Biochemist: The target is a polymerase beta nucleotidyltransferase domain-containing protein from Methanomassiliicoccaceae archaeon DOK: MVGAIAAEYGILRVYLFGSRARGDNRPDSDYDFCVKTPKGMGLFKMGGFYGKLEEALGTGIDIVCEESLREDFSRSISKDMRLLYEA

The starting binder is an antibody Fv, numbered sequentially along each chain: VH: QVQLVESGGGLVQPGGSLRLSCAASGFTIDDYSMSWVRQAPGKGLEWVSAIDAGDDETYYADSVKGRFTISRDNSKNTLYLQMNSLRAEDTAVYYCARFPSNIPPLMSLDVWGQGTLVTVSS VL: QSALTQPASVSGSPGQSITISCTGTSSDKIGVGLISWYQQHPGKAPKLMIYGASKRASGVSNRFSGSKSGNTASLTISGLQAGDEADYYCSSGFTSDGVFVFGTGTKVEIK

Computed backbone of the complex, before any changes:
């Protein structure tokens, strides 16, 4: 599901992290995704990707870009990340 | 200080043309997706057009497709709206506004100009 | 007309709470996590109040809160004050072709 949507929008890589990746989430917890996008991907395409994921999962999502992670945050989540899709 | 200032509004006859400008200060206009939004007198907000930061793709509401062109000149840090084949229903205050982020895709307009009035009337 | 439906007006007494709804159509669902809310006083530009459905913009009072459920987003104003009397618009960027739309607008009146 996530991989098919990512492919549709040209997303290069999707990781799941946070409580959903660890399995200690509540049923209504947001999904946390870290993504790699092609160079120059626009706002409206990202908005479409976001909206399709939210509709498919039926709950809130958060998206962060691989390149914009602070180093200390990136190290803290790297142990829990699950690769869901890579083009 | 982040600021947007529109100019170029005025009175124009039906079928005429007008170009609106939006001067940005406090940020580089090329780094952000930008939008035009209009509001007819006594009416609600209507999204008109946008230009994406990453790929410079342009988007238009159906009501203006083929008549309006959004563009920017990065050397002048200015956004433009070229308005052709104007109609009475295009009468509105025109605002320019900024989207703060493509990733995450914040579909929110965080900075707005004061607006410039366009009146289309014979 | 925009794809997002809001009530034309909502009224409340000083100090009370009111809620404004913003709903997409069944054929053009909204990405409620991409919902923003704007306040507009007469003669002024709109001001961003809420983004990401529930996050307050910088400098916005915690009396303003956003929430979502299904295809509906809500803006709640608690502790209603005279300065809250304005028009309020929602917006969304998720539609069938990825365009940006505003809601129909709600006038908030203090009685």
């Amino acid at each position: 599901m996530v991989g098919a949507i990512a492919a549709e929008y040209g997303i290069l890589r999707v990781y799941l992290f946070g409580s959903r990746a660890r399995g200690d989430n509540r049923p209504d917890s947001d999904y946390d995704f870290c993504v790699k996008t092609p160079k120059g991907m626009g706002l409206f395409k990202m908005g479409g990707f976001y909206g399709k994921l939210e509709e498919a999962l039926g709950t809130g999502i958060d998206i962060v870009c691989e390149e914009s992670l602070r180093e200390d945050f990136s190290r803290s989540i790297s142990k829990d990340m699950r690769l869901l899709y890579e083009a | 200080q982040v600021q947007l200032v529109e100019s170029g509004g005025g009175l124009v006859q039906p079928g005429g043309s007008l170009r609106l400008s939006c001067a940005a200060s406090g940020f580089t206009i090329d780094d952000y997706s930008m939008s035009w939004v209009r509001q007819a007198p006594g009416k609600g907000l209507e999204w008109v057009s946008a230009i994406d930061a990453g790929d410079d793709e342009t988007y238009y509401a159906d009501s203006v497709k083929g008549r309006f062109t959004i563009s920017r000149d990065n050397s002048k840090n200015t956004l433009y709206l070229q308005m052709n084949s104007l109609r009475a229903e295009d009468t509105a205050v025109y605002y320019c506004a900024r989207f703060p982020s493509n990733i995450p895709p914040l579909m929110s307009l965080d900075v707005w100009g004061q607006g410039t009035l366009v009146t289309v009337s014979s | 007309q925009s794809a997002l439906t809001q009530p034309a007006s909502v009224s409340g007494s000083p100090g009370q709470s009111i809620t404004i709804s913003c709903t997409g159509t069944s054929s053009d669902k909204i990405g409620v996590g991409l919902i923003s809310w704007y306040q507009q006083h007469p003669g002024k530009a709109p001001k961003l109040m809420i983004y990401g459905a529930s996050k307050r913009a910088s400098g916005v009072s915690n009396r303003f809160s956003g929430s979502k459920s299904g295809n509906t987003a809500s803006l709640t104003i608690s502790g209603l004050q005279a300065g809250d009397e304005a028009d309020y618009y929602c917006s969304s960027g998720f539609t069938s072709d990825g365009v940006f739309v505003f809601g129909t607008g709600t006038k908030v009146e203090i009685k």

How does it sit?

Structural biologist: Mostly against a helical stretch. I'll call binder residues heavy or light; the rest are the target's. Heavy F99 and M107 cover target L43 and F44, with heavy W47, A50 and Y59 and light F100 also around F44. Heavy D52 hydrogen-bonds to the L43 backbone, and heavy D55 forms a salt bridge with K45. Heavy I103 and P105 meet M46, while the light chain extends to Y50, G51 and E54.

Nothing here is measured: the structures are predicted, and every outcome is computed from them.

Biochemist: Does light G33->T + light F94->S strengthen binding?

Structural biologist: Yes, predicted binding strengthens. Light T33 rests against Y50, using a side chain that glycine lacks. The backbone hydrogen bonds from light positions 32 and 33 to E54 go, and light S94 gives up the old ring's contact with G51. Either mutation could be responsible. Both carry forward into the parent, the best design so far, on which the next step builds.

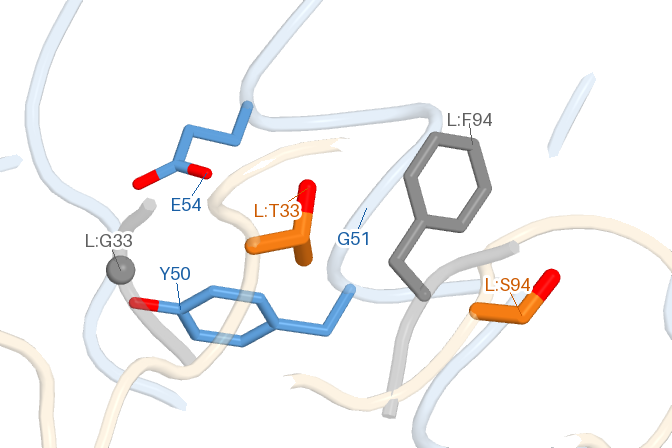
Light G33->T + light F94->S near target Y50, G51 and E54, with the old binder laid onto the new pose, old side chains gray, new ones orange and target residues blue. Throughout, dashed lines are the polar contacts of just the one model drawn; the description keeps to bonds found in a majority of the models.

Biochemist: Is the binder worse than its parent after heavy D52->K + heavy P105->H?

Structural biologist: Yes, it is predicted to bind far worse. Heavy K52 hydrogen-bonds to the backbone of M41 instead of L43. Heavy H105 only grazes G47, where proline lies against M46, G47 and Y50, and the pose shifts. Lysine cannot accept hydrogen bonds as aspartate does, and histidine may fit proline's niche poorly. The parent stays.

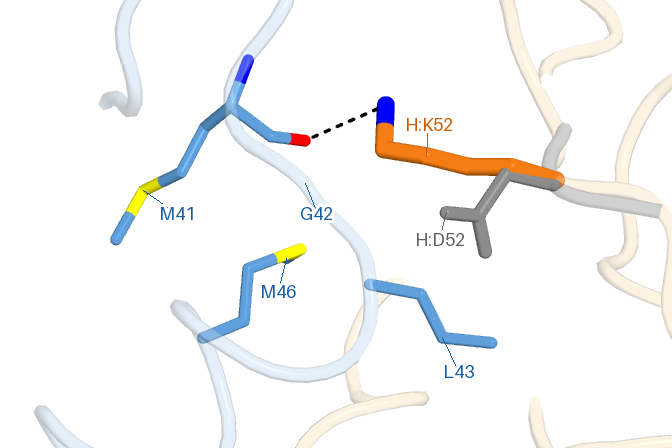
Heavy D52->K near target M41, G42 and L43, with the old binder laid onto the new pose.

Biochemist: Does heavy S33->L + heavy S101->L favour binding or disfavour it?

Structural biologist: It strongly disfavours it in the model. In the parent, heavy S33 sits against L43 and heavy S101 brushes it. Leucines might crowd that spot, but the variant cannot be placed reliably, so that is a guess.

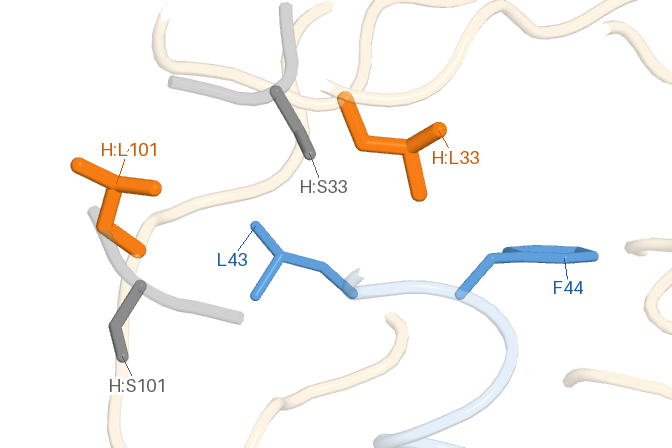
Heavy S33->L + heavy S101->L with target L43 and F44.

Biochemist: Does heavy P104->E + light F100->Y tighten binding?

Structural biologist: No, predicted binding gets much weaker. Heavy P104 only skims I63, whereas glutamate there brings a negative charge near D62, probably repelling it. Light Y100 keeps little of phenylalanine's contact with F44, and neighbouring heavy loop contacts with L43, T37 and G47 disappear.

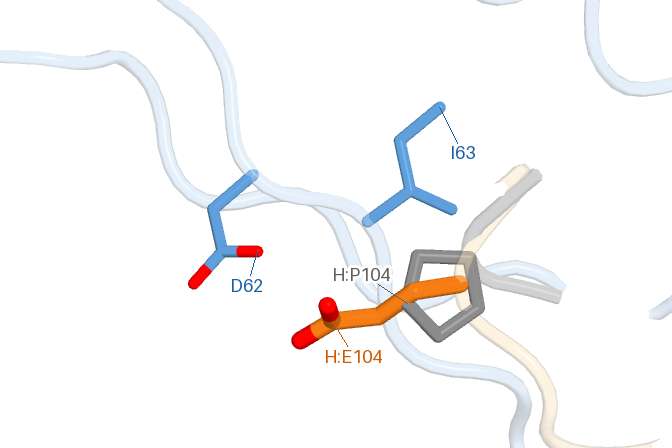
Heavy P104->E with target D62 and I63.

Biochemist: Does light T33->N + light L34->F make a worse binder than the parent?

Structural biologist: Yes, it is expected to bind worse. Light N33 still meets Y50, while light F34 keeps G47 but trades Y50 for G51. Light V32 gains contact with E54, yet the salt bridges from light K55 to D62, present since step one, and light K68 to E54 break. Those losses may outweigh the gain.

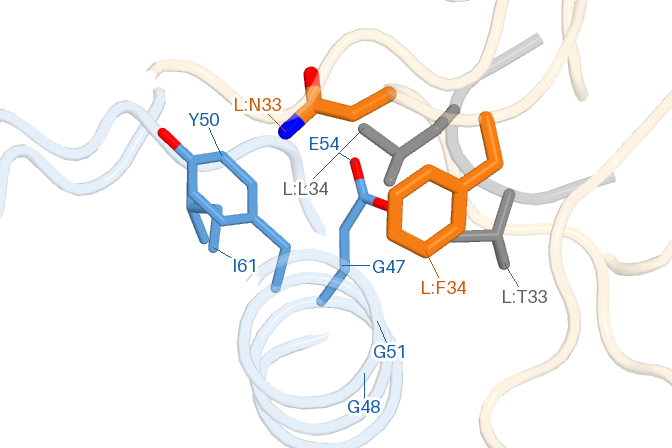
Light T33->N + light L34->F with target G47, Y50, G51 and E54.

Biochemist: Is binding favoured or disfavoured by heavy F99->V + heavy S101->T?

Structural biologist: Strongly disfavoured, by the prediction. Heavy V99 keeps L43 but loses F44, heavy T101 makes no lasting contact, and the binder shifts. Valine is plausibly too short to span both hydrophobic side chains.

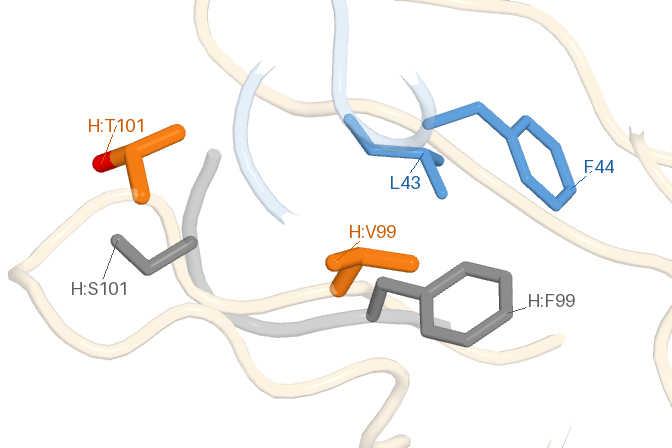
Heavy F99->V + heavy S101->T with target L43 and F44.

Biochemist: Does heavy P105->G + heavy M107->L strengthen binding?

Structural biologist: No, computed binding is far weaker. Heavy L107 still covers L43 and F44, but heavy G105 loses Y50 and only brushes M46 and G47. The pose moves, bringing heavy P104 against M46 and C65. Removing proline's ring may cost both surface contact and loop stiffness.

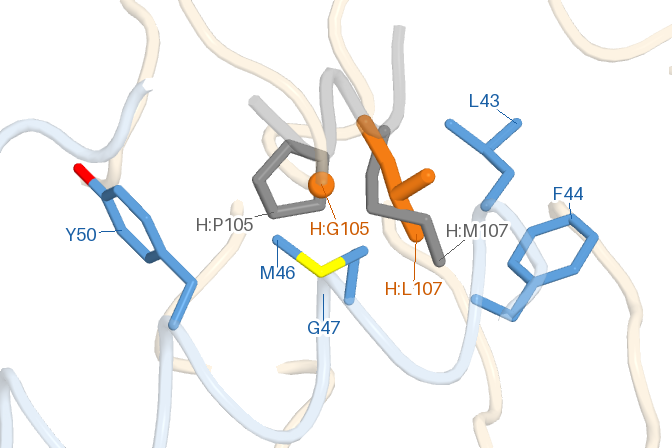
Heavy P105->G + heavy M107->L with target L43, F44, M46, G47 and Y50.

Biochemist: Is it a poorer binder after heavy Y59->L + heavy F99->V?

Structural biologist: Yes, far poorer in the prediction. Both mutations remove aromatic rings that flank F44 in the parent. That suggests the rings matter, though there is no trustworthy pose to show what the replacements do.

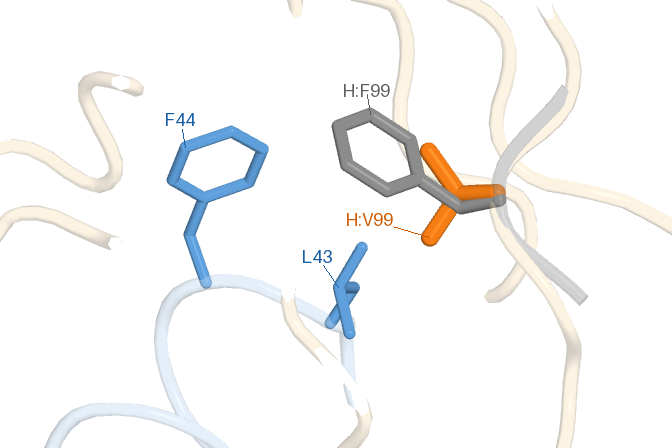
Heavy F99->V near target L43 and F44, with the variant laid onto the parent's pose.

Biochemist: Does heavy F99->Y + heavy N102->D help binding or hinder it?

Structural biologist: It hinders predicted binding. Heavy Y99 still reaches L43 and F44, but heavy D102 loses asparagine's contact with L43 and its hydrogen bond to the M41 backbone, and the pose shifts. Aspartate lacks the amide's hydrogen-bond donor, which may matter, though tyrosine's hydroxyl could also contribute.

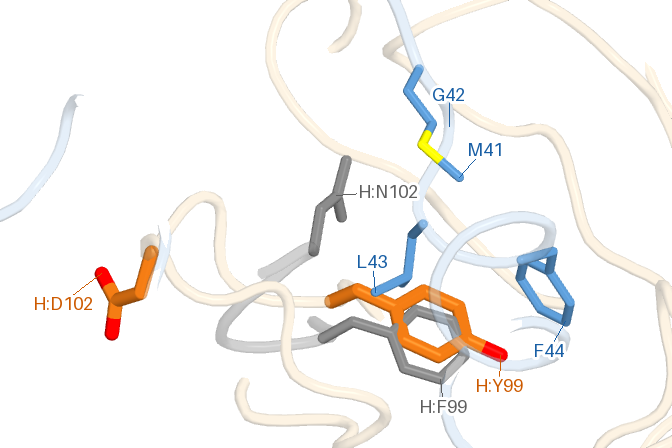
Heavy F99->Y + heavy N102->D with target M41, G42, L43 and F44.

Biochemist: Does binding get stronger with heavy D55->Y + heavy F99->L?

Structural biologist: No, modelled binding gets much weaker. Heavy Y55 leans on K39 and G40, without aspartate's salt bridge to K45 or the backbone hydrogen bond to G40. Heavy L99 comes away from the target as the binder moves. Losing polar and hydrophobic anchors together probably explains the drop.

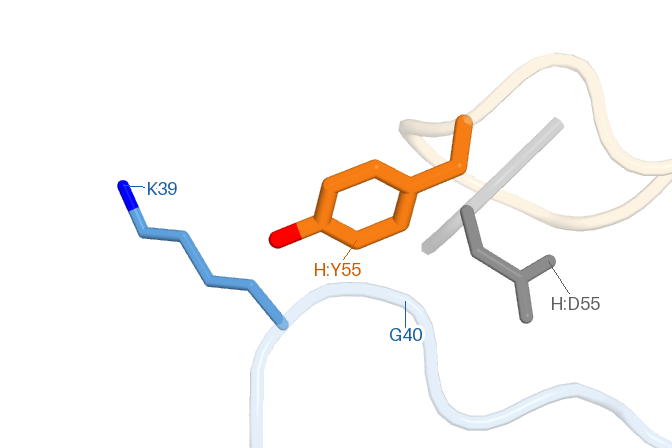
Heavy D55->Y near target K39 and G40, with the old binder laid onto the new pose.

Biochemist: Is heavy D55->G + light T33->S worse than the parent?

Structural biologist: Yes, it is predicted to bind far worse. Heavy G55 holds neither G40 nor K45, light S33 only grazes Y50 and I61, and the pose changes. Both smaller residues give up contacts, so either could be to blame.

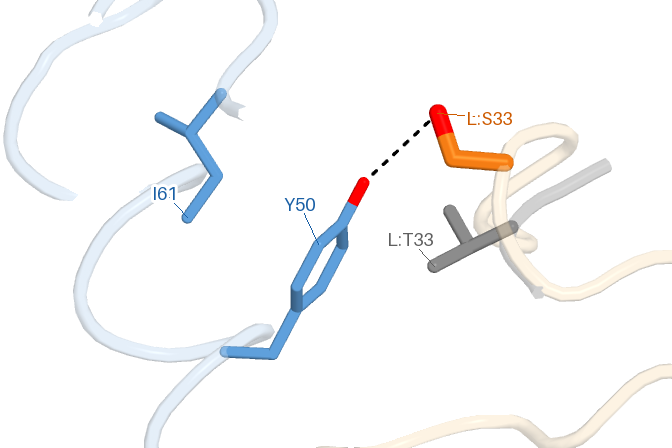
Light T33->S near target Y50 and I61, with the old binder laid onto the new pose.

Biochemist: Does heavy D52->R + heavy L106->G favour binding or disfavour it?

Structural biologist: It greatly disfavours computed binding. In the parent, heavy D52 bonds to the L43 backbone, while heavy L106 hardly reaches L43. A long positive side chain may be unsuitable at heavy 52, as with lysine, but this variant's placement is too uncertain to tell.

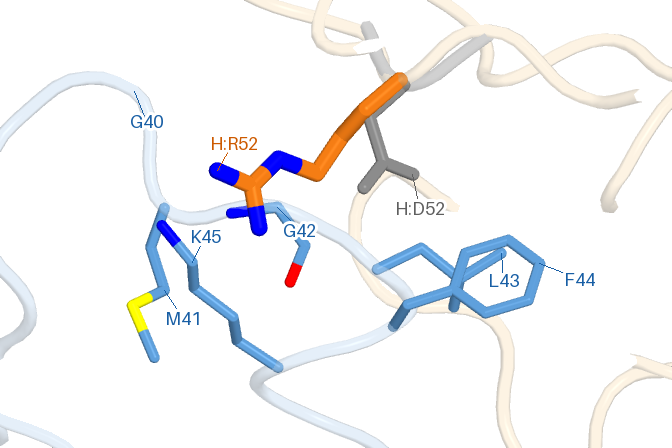
Heavy D52->R near target G42, L43 and F44, with the variant laid onto the parent's pose.

Biochemist: Does heavy Y59->T + heavy I103->M improve binding?

Structural biologist: No, it is expected to weaken. Heavy T59 keeps only a glancing contact with F44. Heavy M103 retains M46 and C65 and exchanges T37 for I63 and V64, while light K55 loses its salt bridge. Methionine's reach apparently doesn't compensate for those losses.

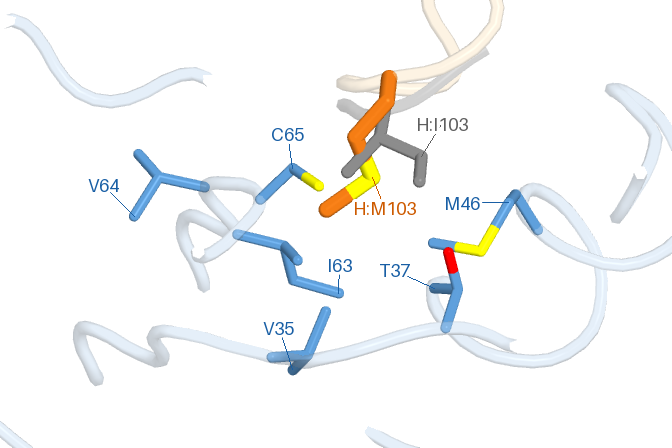
Heavy I103->M with target T37, M46, I63, V64 and C65.

Biochemist: Is the binder worse after heavy I103->W + heavy P105->Y?

Structural biologist: Yes, it binds worse in the model. Heavy W103 leaves T37 and spreads over V35, M46, Y50, I63 and C65, but heavy Y105 keeps none of proline's contacts. There seems to be room for bulk at heavy 103, though this pairing cannot show whether it helps.

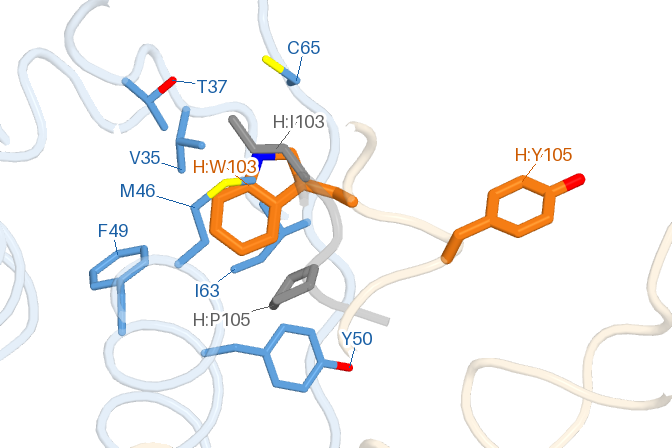
Heavy I103->W + heavy P105->Y with target V35, M46, Y50, I63 and C65.

Biochemist: Does light G93->F + light T95->V favour binding or disfavour it?

Structural biologist: It favours predicted binding. Light G93 has no stable contact, whereas phenylalanine lies against F44, G47 and G48. Light T95 only skims G48, whereas valine settles on G51 and K52. Glycines leave a helix face flat and exposed, which probably suits these hydrophobic side chains. Light K55 loses its salt bridge to D62, but this becomes the parent.

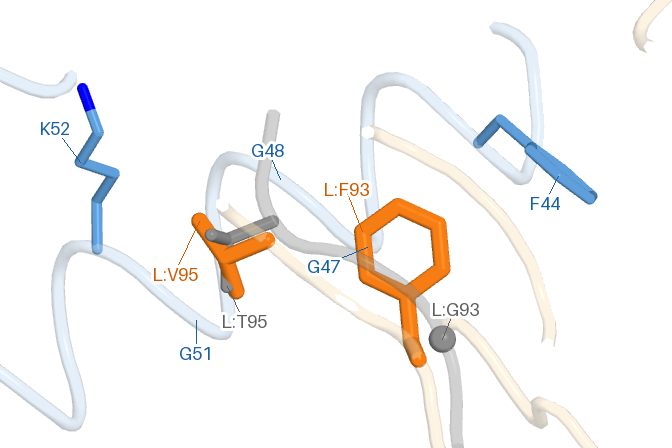
Light G93->F + light T95->V with target F44, G47, G48, G51 and K52.

Biochemist: Does heavy G54->L + heavy Y59->W strengthen binding?

Structural biologist: No, computed binding weakens. Heavy L54 makes fuller contact with G40, and heavy W59 reaches K45 as well as F44. However, heavy D55 loses its hydrogen bonds to the G40 and G42 backbone and cedes the K45 salt bridge to heavy E57. The added bulk may disrupt that polar network.

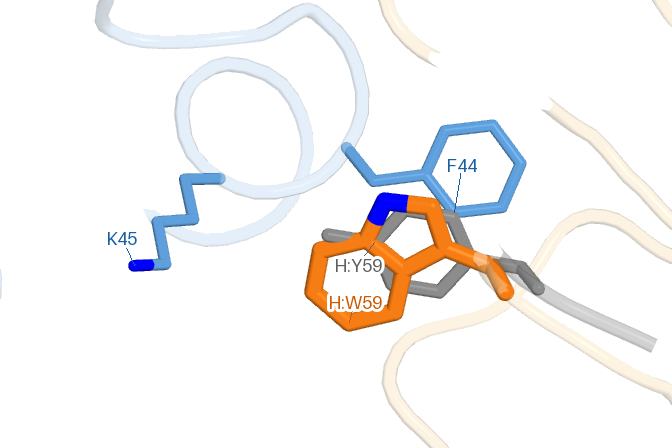
Heavy Y59->W with target F44 and K45.

Biochemist: Is the binder worse than its parent after light K29->G + light G98->S?

Structural biologist: No, it is predicted to bind better, and both mutations are kept. Light 29 has no lasting target contact either way, light 98 still just brushes F44, and light T33 loses a hydrogen bond it makes to E54 in the parent. The contacts don't explain this gain.

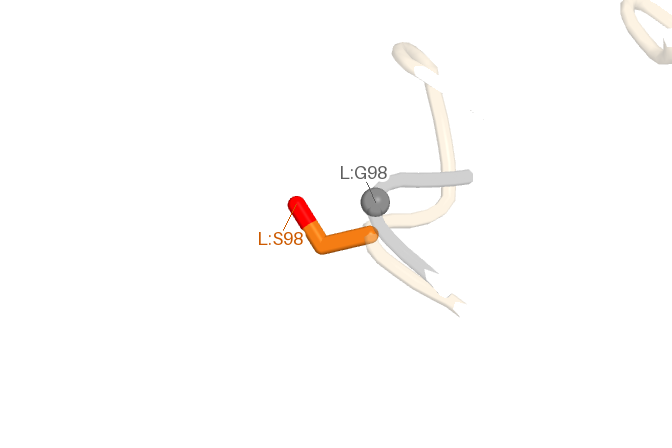
Light G98->S, with no target residue close enough to draw.

Biochemist: Does heavy Y59->W + light F93->N help binding or hinder it?

Structural biologist: It hinders it severely, by the prediction. Heavy W59 stays on F44, but light N93 loses the ring's hold on F44 and G47. Hydrogen bonds from heavy D55 and N102 to the target backbone also go. Polar asparagine probably suits this patch poorly, although heavy D55 loses its backbone bonds in both steps containing heavy W59, so tryptophan may share the blame.

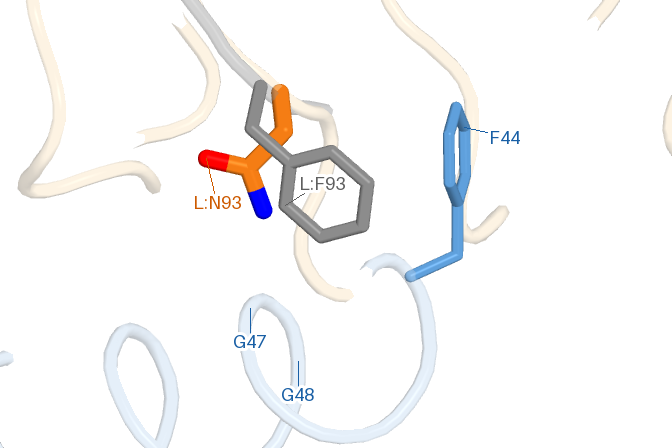
Light F93->N with target F44, G47 and G48.

Biochemist: Which design comes out best?

Structural biologist: The one from step seventeen, with an unchanged heavy chain and light K29->G + G33->T + G93->F + F94->S + T95->V + G98->S. It is predicted to bind far better than the start, with a confidently modelled interface: VH: QVQLVESGGGLVQPGGSLRLSCAASGFTIDDYSMSWVRQAPGKGLEWVSAIDAGDDETYYADSVKGRFTISRDNSKNTLYLQMNSLRAEDTAVYYCARFPSNIPPLMSLDVWGQGTLVTVSS VL: QSALTQPASVSGSPGQSITISCTGTSSDGIGVTLISWYQQHPGKAPKLMIYGASKRASGVSNRFSGSKSGNTASLTISGLQAGDEADYYCSSFSVSDSVFVFGTGTKVEIK

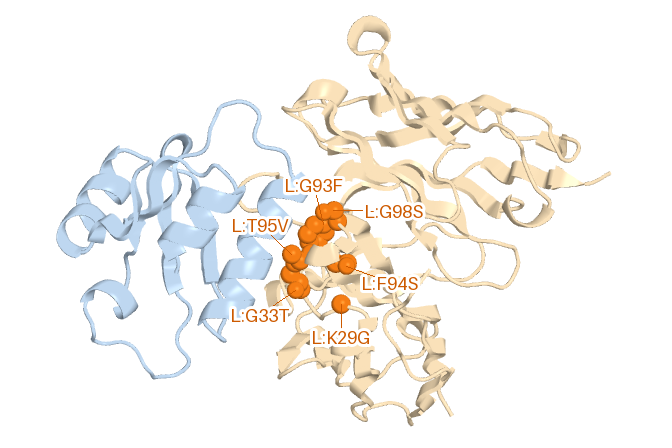
The whole final complex, with the target pale blue, the binder pale orange and side chains that differ from the start as orange spheres.

Biochemist: So what does this target want from a binder?

Structural biologist: Since mutations come in pairs, single-position preferences are inferences. The predictions favour a hydrophobic enclosure around target L43 and F44: aromatic heavy W47, Y59 and F99 and light F93, flexible heavy M107, and small heavy S33 and A50. Beside it they favour short polar side chains, with heavy D52, D55 and N102 bonding to the target backbone from G40 to F44, and heavy D55 pairing with K45.

Further along, they favour nonpolar heavy I103 and P105 over M46, light T33 and L34 against Y50, and hydrophobic light F93 and V95 on the glycine-rich face. Positive light K55 and K68 both form salt bridges in the final design, with D62 and E54 respectively.

They argue against replacing heavy F99 or P105, shrinking or enlarging heavy Y59, putting a long positive side chain at heavy 52, giving up heavy D55, or bringing negative charge near target D62. Extra contact that comes at the expense of these anchors is not predicted to pay.